Researcher: The target is a response regulator from a Xanthomonadales bacterium: MTVPLLRSQAAILVVDDDPDILDLVEILVSEAGLQPHCHADGDSALAALDRGDCEPALALLDILMPVMDGHELADALRQRRPQLPILFVSGFSPRRVSISDEGGPTALLHKPFRPQQLLEQIRLLLEQV

The starting antibody Fv, numbered sequentially along each chain, is: VH: QVQLVQSGAEVKKPGASVKVSCKASGYNFKFLDMHWVRQAPGQGLEWIGEFLIVFSKTNYNEKFKSKATMTVDTSTNTAYMELSSLRSEDTAVYYCASRVIIGEPGLNYYWGQGTLVTVSS VL: DIQMTQSPSSLSASVGDRVTITCSASSSVTNLYWYQQKPGKAPKLLIYDASHLQSGVPSRFSGSGSGTDYTFTISSLQPEDIATYYCQQLDNTSSTFGQGTKVEIK

In silico complex, binder last:
Amino acid sequence: MTVPLLRSQAAILVVDDDPDILDLVEILVSEAGLQPHCHADGDSALAALDRGDCEPALALLDILMPVMDGHELADALRQRRPQLPILFVSGFSPRRVSISDEGGPTALLHKPFRPQQLLEQIRLLLEQV
Amino acid sequence: QVQLVQSGAEVKKPGASVKVSCKASGYNFKFLDMHWVRQAPGQGLEWIGEFLIVFSKTNYNEKFKSKATMTVDTSTNTAYMELSSLRSEDTAVYYCASRVIIGEPGLNYYWGQGTLVTVSS
Amino acid sequence: DIQMTQSPSSLSASVGDRVTITCSASSSVTNLYWYQQKPGKAPKLLIYDASHLQSGVPSRFSGSGSGTDYTFTISSLQPEDIATYYCQQLDNTSSTFGQGTKVEIK
Repeated sequence: MTVPLLRSQAAILVVDDDPDILDLVEILVSEAGLQPHCHADGDSALAALDRGDCEPALALLDILMPVMDGHELADALRQRRPQLPILFVSGFSPRRVSISDEGGPTALLHKPFRPQQLLEQIRLLLEQV
Repeated sequence: QVQLVQSGAEVKKPGASVKVSCKASGYNFKFLDMHWVRQAPGQGLEWIGEFLIVFSKTNYNEKFKSKATMTVDTSTNTAYMELSSLRSEDTAVYYCASRVIIGEPGLNYYWGQGTLVTVSS
Repeated sequence: DIQMTQSPSSLSASVGDRVTITCSASSSVTNLYWYQQKPGKAPKLLIYDASHLQSGVPSRFSGSGSGTDYTFTISSLQPEDIATYYCQQLDNTSSTFGQGTKVEIK
């Protein structure tokens, strides 16, 4: 199975407090020809955005994180970039995760995921912009 | 190149348990999906389950969910499968197999040499 | 779970013959693999994603199909191709093998 060509060099902001997931996503995104910008927490991601170190085409956010969760981070990112596509990544949850359609494109990917699932979701979101 | 080396053959009595090991080398262990497959004498391949190491998650064939327990030890790059309450029908060769999760699909899919487990009175 | 029905269960053919093995799934699958297993050996992957040849596998082996129906072909059977062949599906939470096809030389 071949994945259609993604936009080259698009920056992907990746935020997850699990260093193993960060390593996995960084490699997968890089091998797809995209530029990962990885952070272990929301504060460091926002600081990098505010300094201009990253102009993300999409943010990939873990939901369950200490201090600032993925929903809070998404709100903060969308205050800066209202139409920024967001892909949430969620572990096991008995509750339904609500996805608002008031901002830019939004999708949810459950952990565990296969590499093709991740890359396809990124592609779909990037095509909506 | 991933190499998988399994522990040696075991002979067990009904009701005992056995733990088969599978030591991986040649790739970053956390980025392997480790599968277990069995093959009874003269029979086909049966998938037991998989351990998605980076996620610390398991998926079991329902048939084996109460029989098999899969674990990993990331400090020794070794996967384990324990079989409990052994019966003569559990006599089989047990394989570990790994799939590399990074890179092109299917490029690095490797099998261990197999471990014969014999269950007899 | 998805059931994989492989046909035939065995076959006998001459060197140089075209050999065809089929695998039918009880519902649509996305990841389909073909393996060769020789007696006393671990299985060897030949085809991934239904039609992609694994590195180092001779071009006489091929696969095709989609959805529920898949075909594995040996274009010109060689003496070293005596083996049992298996299909396998792998979805996000489970996997199933076909029952195998034993290939022999007449």

All structures and binding effects here are computed, not measured.

What happens to affinity with heavy I102V?

Modeller: Predicted affinity rises, making this the best design so far. In CDR-H3, Ile102 rests against the target's helical Leu24 and Ile27. The smaller valine keeps Ile27 and trades Leu24 for Leu28, perhaps fitting this hydrophobic patch more comfortably. Light Asn92 also gains contact with target Gln117.

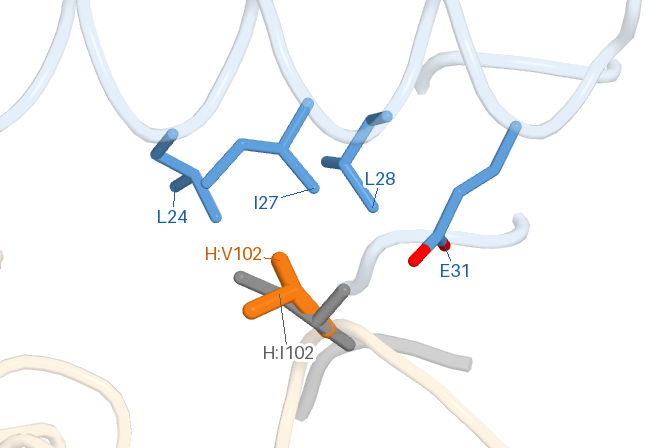
Heavy I102V, old side chain in gray and new in orange, with target Leu24, Ile27, Leu28 and Glu31 in blue. The close-ups each come from a single predicted structure, whose polar contacts are dashed; the description keeps to bonds found in a majority of the models.

Researcher: Rank heavy L52T against the best design so far.

Modeller: The best design so far is predicted to bind far more strongly. Leu52, in CDR-H2, lies against Pro112 in a target loop. Threonine is shorter and more polar, probably a poorer cover for that ring, but no reliable bound arrangement emerges to show it.

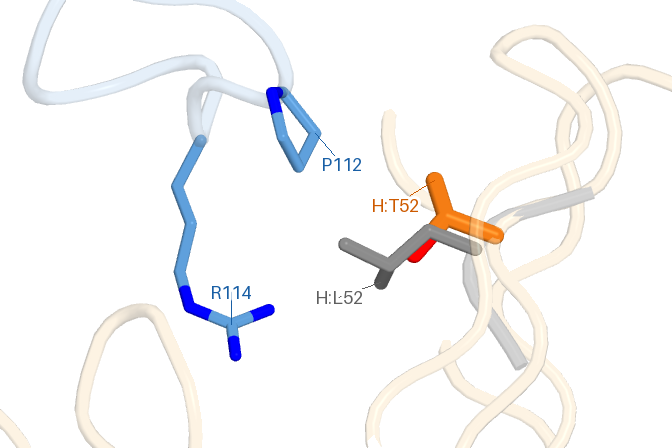
Heavy L52T with target Pro112 and Arg114.

Researcher: What consequence does heavy G106Y have?

Modeller: Modelled binding becomes much weaker. Gly106 in CDR-H3 has no lasting contact, and tyrosine only grazes target Arg123. The antibody shifts, gaining some contacts, but heavy Lys30 loses its salt bridge to target Asp20 and heavy Phe31 leaves target Asp23. The bulky ring may be hard to accommodate in this version of the loop.

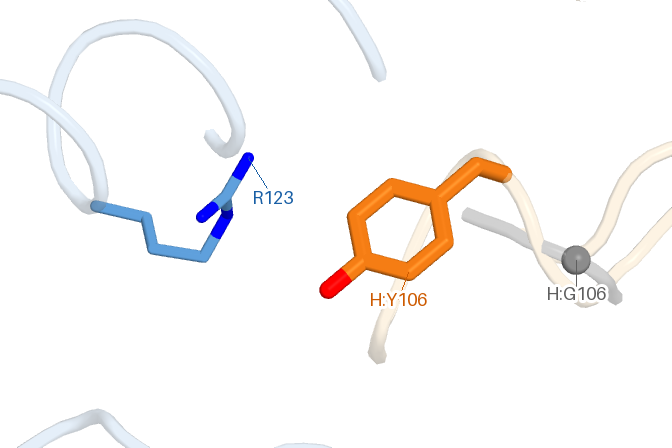
Heavy G106Y with target Arg123, the old binder laid onto the new pose.

Researcher: Tighter or looser after heavy F55I with light L90W?

Modeller: Much looser, by prediction. Phe55 in CDR-H2 spans the target's Ile21, Leu24, Lys111, Pro112 and Phe113, while Leu90 in CDR-L3 leans on target Arg114. Losing the broad ring or crowding the arginine could each hurt, but without a dependable pose I cannot separate them.

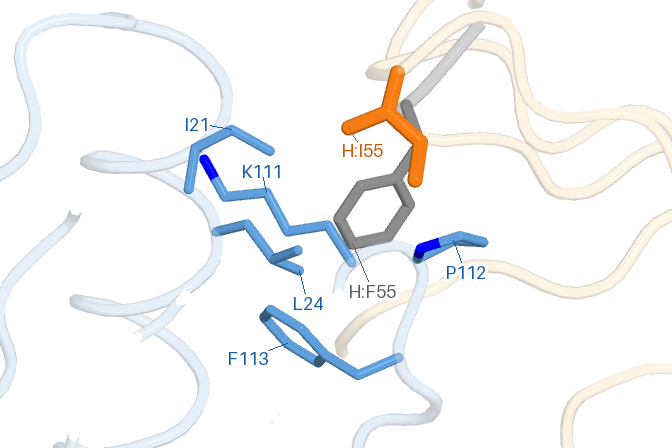
Heavy F55I with target Ile21, Leu24 and Lys111 to Phe113, the variant laid onto the earlier pose.

Researcher: Tell me what heavy F55Y does to affinity.

Modeller: It lowers predicted affinity sharply. Tyrosine keeps target Ile21, Lys111 and Pro112 and hydrogen-bonds to the Phe113 backbone, but gives up packing against Leu24 and Phe113. Light Asn92 also leaves target Gln117. The new bond apparently cannot repay the lost hydrophobic fit.

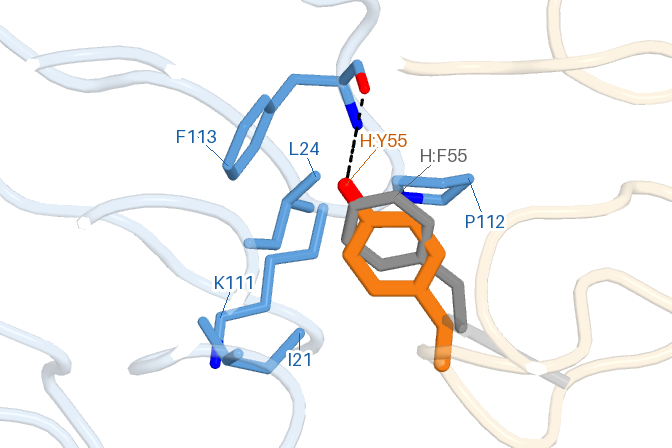
Heavy F55Y with target Ile21, Leu24 and Lys111 to Phe113.

Researcher: Is the antibody a worse binder after heavy K57V and G106Y?

Modeller: No, it is expected to bind about the same, so neither is kept. Valine at CDR-H2 position 57 touches target Pro112, as lysine does. Tyr106 now contacts and hydrogen-bonds to target Gln116, while light Asn92 loses Gln117. Since G106Y alone fares badly, K57V seems to compensate, possibly by removing positive charge near the target's Lys111 and Arg114.

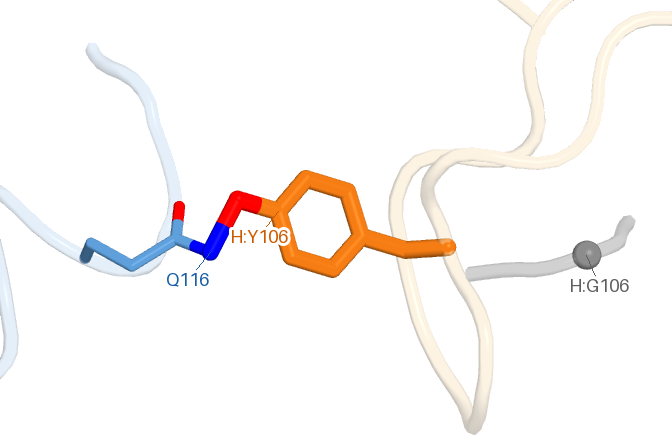
Heavy G106Y with target Gln116, the old binder laid onto the new pose.

Researcher: What happens to affinity with heavy E104P?

Modeller: Predicted affinity falls, and Glu104 stays. Neither residue makes steady contact from this CDR-H3 position, so contacts do not explain the loss. Proline removes a charge and restricts the backbone, either of which might matter in this loop.

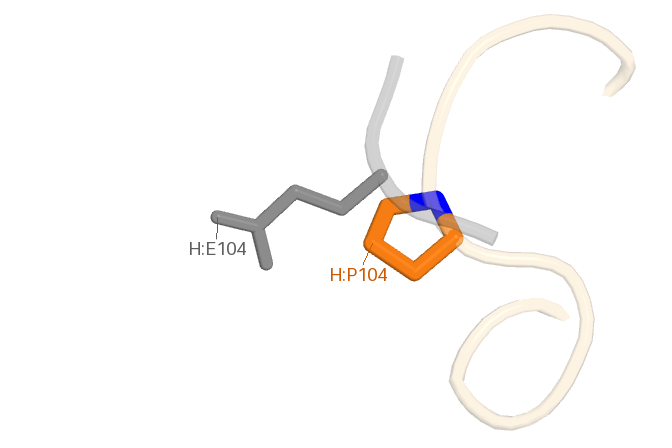
Heavy E104P, with no target residue close enough to draw.

Researcher: How do heavy K57V, G106Y and L107G together rank?

Modeller: The variant appears stronger in the prediction and becomes the best design so far. Val57 retains target Pro112, and Tyr106 now settles against target Pro115, although light Asn92 loses Gln117. Neither leucine nor glycine at 107 steadily touches the target, yet L107G is all that separates this design from the neutral pair. Glycine may give CDR-H3 the freedom to place the tyrosine.

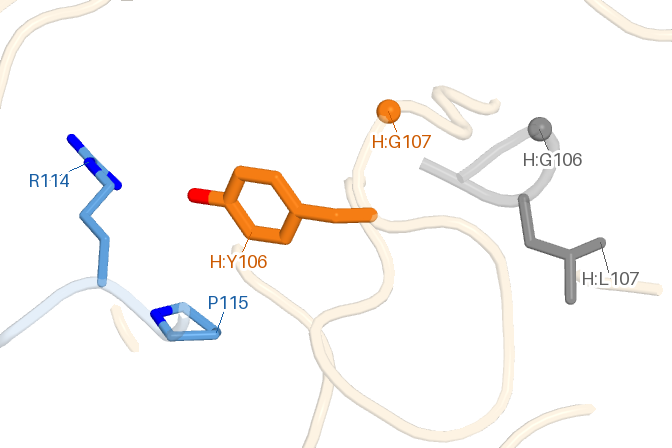
Heavy G106Y and L107G with target Arg114 and Pro115, the old binder laid onto the new pose.

Researcher: What consequence do heavy E104P and P105D have?

Modeller: Computed binding becomes stronger, and both join the best design so far. Neither position holds a target contact before or after, but light Asn92 regains target Gln117. The pair moves the proline one place and keeps a negative charge, perhaps improving the loop's shape. Positions 57, 106 and 107 also differ from when E104P is tried alone, so I cannot credit P105D by itself.

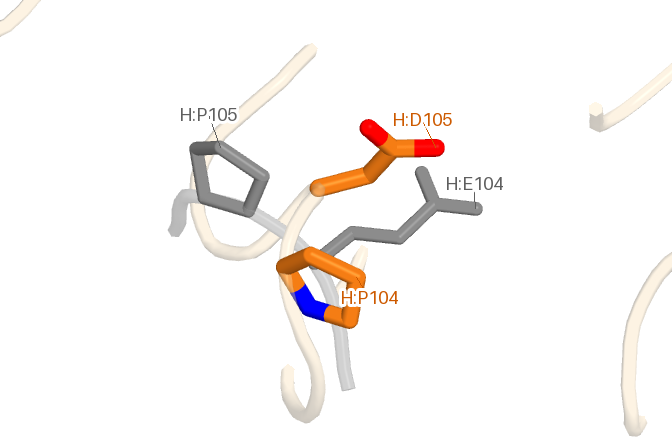
Heavy E104P and P105D, with no target residue close enough to draw.

Researcher: Tighter or looser after heavy E50Q?

Modeller: Far looser in the model. Glu50 in CDR-H2 forms a salt bridge with target Arg114, whereas the similarly sized but neutral glutamine makes no stable contact. Heavy Asp33 loses its bridge to that arginine too, and heavy Val102 replaces Ile101 against target Leu24. The two acids probably hold Arg114 together.

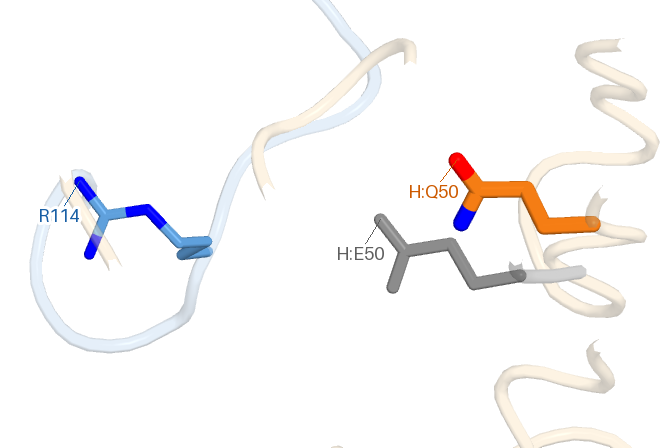
Heavy E50Q with target Arg114.

Researcher: Tell me what heavy F31G, D33N and Y106L do to affinity.

Modeller: They greatly lower predicted affinity. In CDR-H1, glycine gives up Phe31's contacts with target Asp23, Leu24 and Ile27, and asparagine merely brushes target Arg114, where Asp33 forms a salt bridge. Heavy Lys30 also loses its bridge to target Asp23. Leu106 still meets target Pro115, so the CDR-H1 replacements are the likelier causes, though none is isolated.

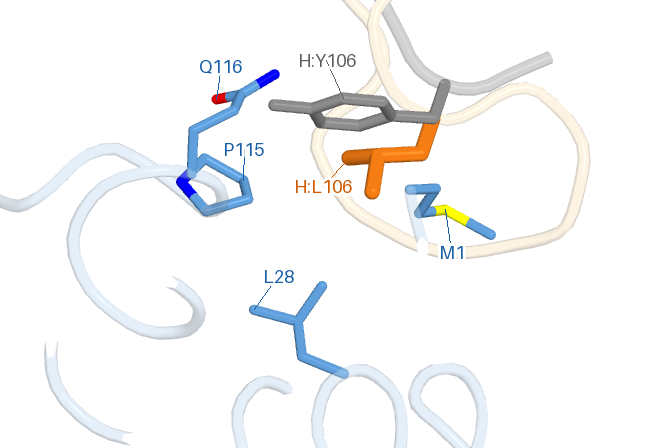
Heavy Y106L with target Met1, Leu28, Pro115 and Gln116.

Researcher: Is it a worse binder after heavy F55P with light N31K and T93F?

Modeller: Yes, it is predicted to bind far worse, with no trustworthy pose. Proline removes the heavy Phe55 ring from between the target's helix and loop. Light Asn31 and Thr93 only skim target Gln116 and Arg114, respectively. Losing the ring is a plausible cause, but added charge and bulk on the light chain could contribute.

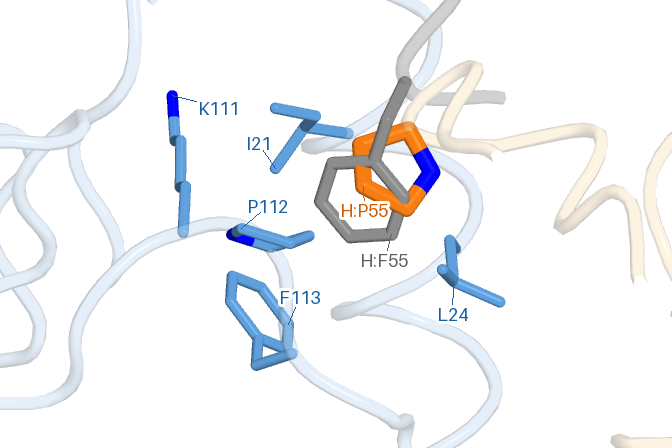
Heavy F55P with target Ile21, Leu24 and Lys111 to Phe113.

Researcher: What happens to affinity with heavy L52I and F55V plus light D91F?

Modeller: Predicted affinity falls steeply, and the placement is again uncertain. Both heavy replacements alter residues covering target Pro112, and valine is much smaller than phenylalanine. Light Asp91 makes a backbone hydrogen bond to target Arg114, which phenylalanine could in principle keep, but the nearby negative charge goes. Their shares of the loss are unknown.

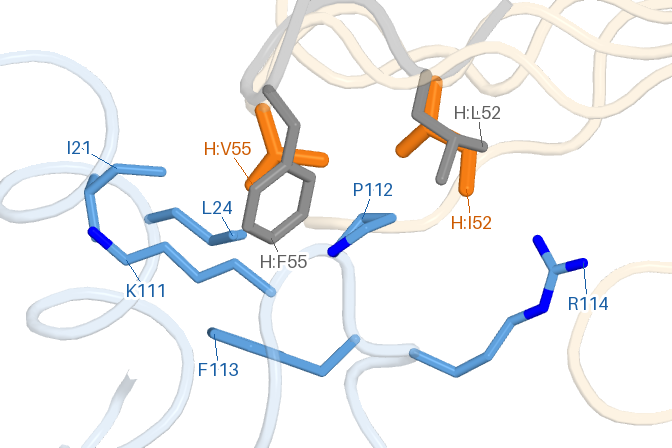
Heavy F55V and L52I with target Ile21, Leu24 and Lys111 to Arg114, the variant laid onto the earlier pose.

Researcher: Rank heavy F55Y, V57I and G103R against the best design so far.

Modeller: The best design so far is far stronger by prediction. Tyr55 again trades packing on target Leu24 and Phe113 for a hydrogen bond, and Ile57 scarcely reaches target Pro112. Arg103 replaces glycine's backbone hydrogen bond to target Glu31 with packing and a salt bridge. However, target Arg114 loses both its bridges, to heavy Asp33 and Glu50, and its contact with light Leu90. Those losses, with the already unfavorable tyrosine, probably outweigh the new charge pair.

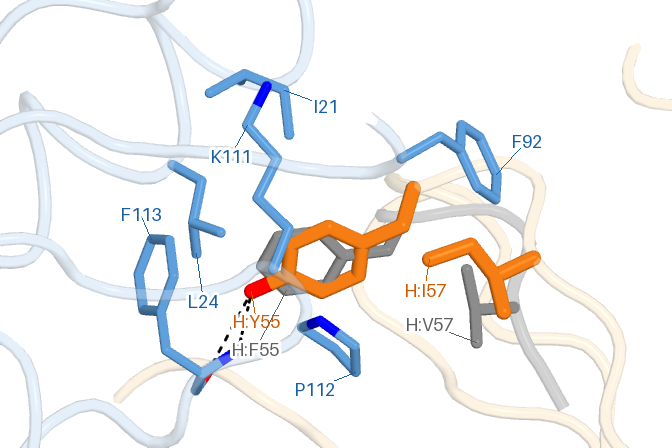
Heavy F55Y and V57I with target Ile21, Leu24, Phe92 and Lys111 to Phe113.

Researcher: Which design is best overall?

Modeller: The one carrying heavy K57V, I102V, E104P, P105D, G106Y and L107G, with the light chain unchanged. It has a confidently modelled interface and is predicted to bind far better than the start.

Its sequence is: VH: QVQLVQSGAEVKKPGASVKVSCKASGYNFKFLDMHWVRQAPGQGLEWIGEFLIVFSVTNYNEKFKSKATMTVDTSTNTAYMELSSLRSEDTAVYYCASRVIVGPDYGNYYWGQGTLVTVSS VL: DIQMTQSPSSLSASVGDRVTITCSASSSVTNLYWYQQKPGKAPKLLIYDASHLQSGVPSRFSGSGSGTDYTFTISSLQPEDIATYYCQQLDNTSSTFGQGTKVEIK

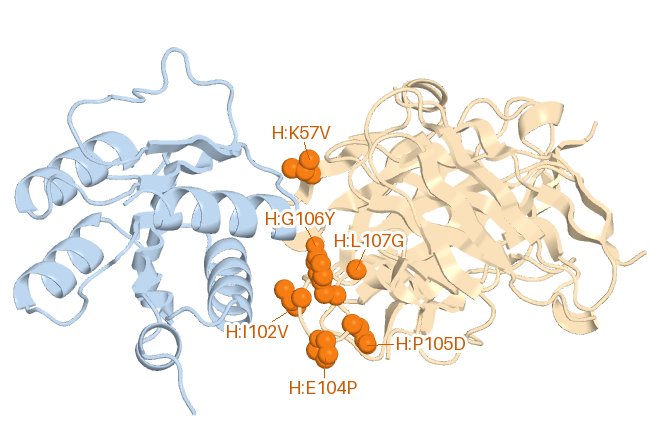
The final complex, target pale blue and binder pale orange, with side chains that differ from the start as orange spheres.

Researcher: What does this target want from a binder?

Modeller: The predictions favor hydrophobic cover for its helix and neighboring loop. Heavy Phe55 bridges the two, heavy Phe31, Ile101 and Val102 cover the patch of target Leu24, Ile27 and Leu28, and heavy Leu52 and Val57 meet target Pro112. They also favor acids at heavy 33 and 50 for target Arg114, with light Leu90, Asp91 and Asn92 alongside. The best design keeps heavy Lys30 opposite target Asp20 and Asp23.

In CDR-H3, the predictions favor Tyr106 against target Pro115 when heavy Val57 and Gly107 accompany it, and Pro104 together with Asp105. They argue against making either G106Y or E104P alone, putting threonine at heavy 52, neutralizing heavy Glu50, or replacing heavy Phe55, even with tyrosine.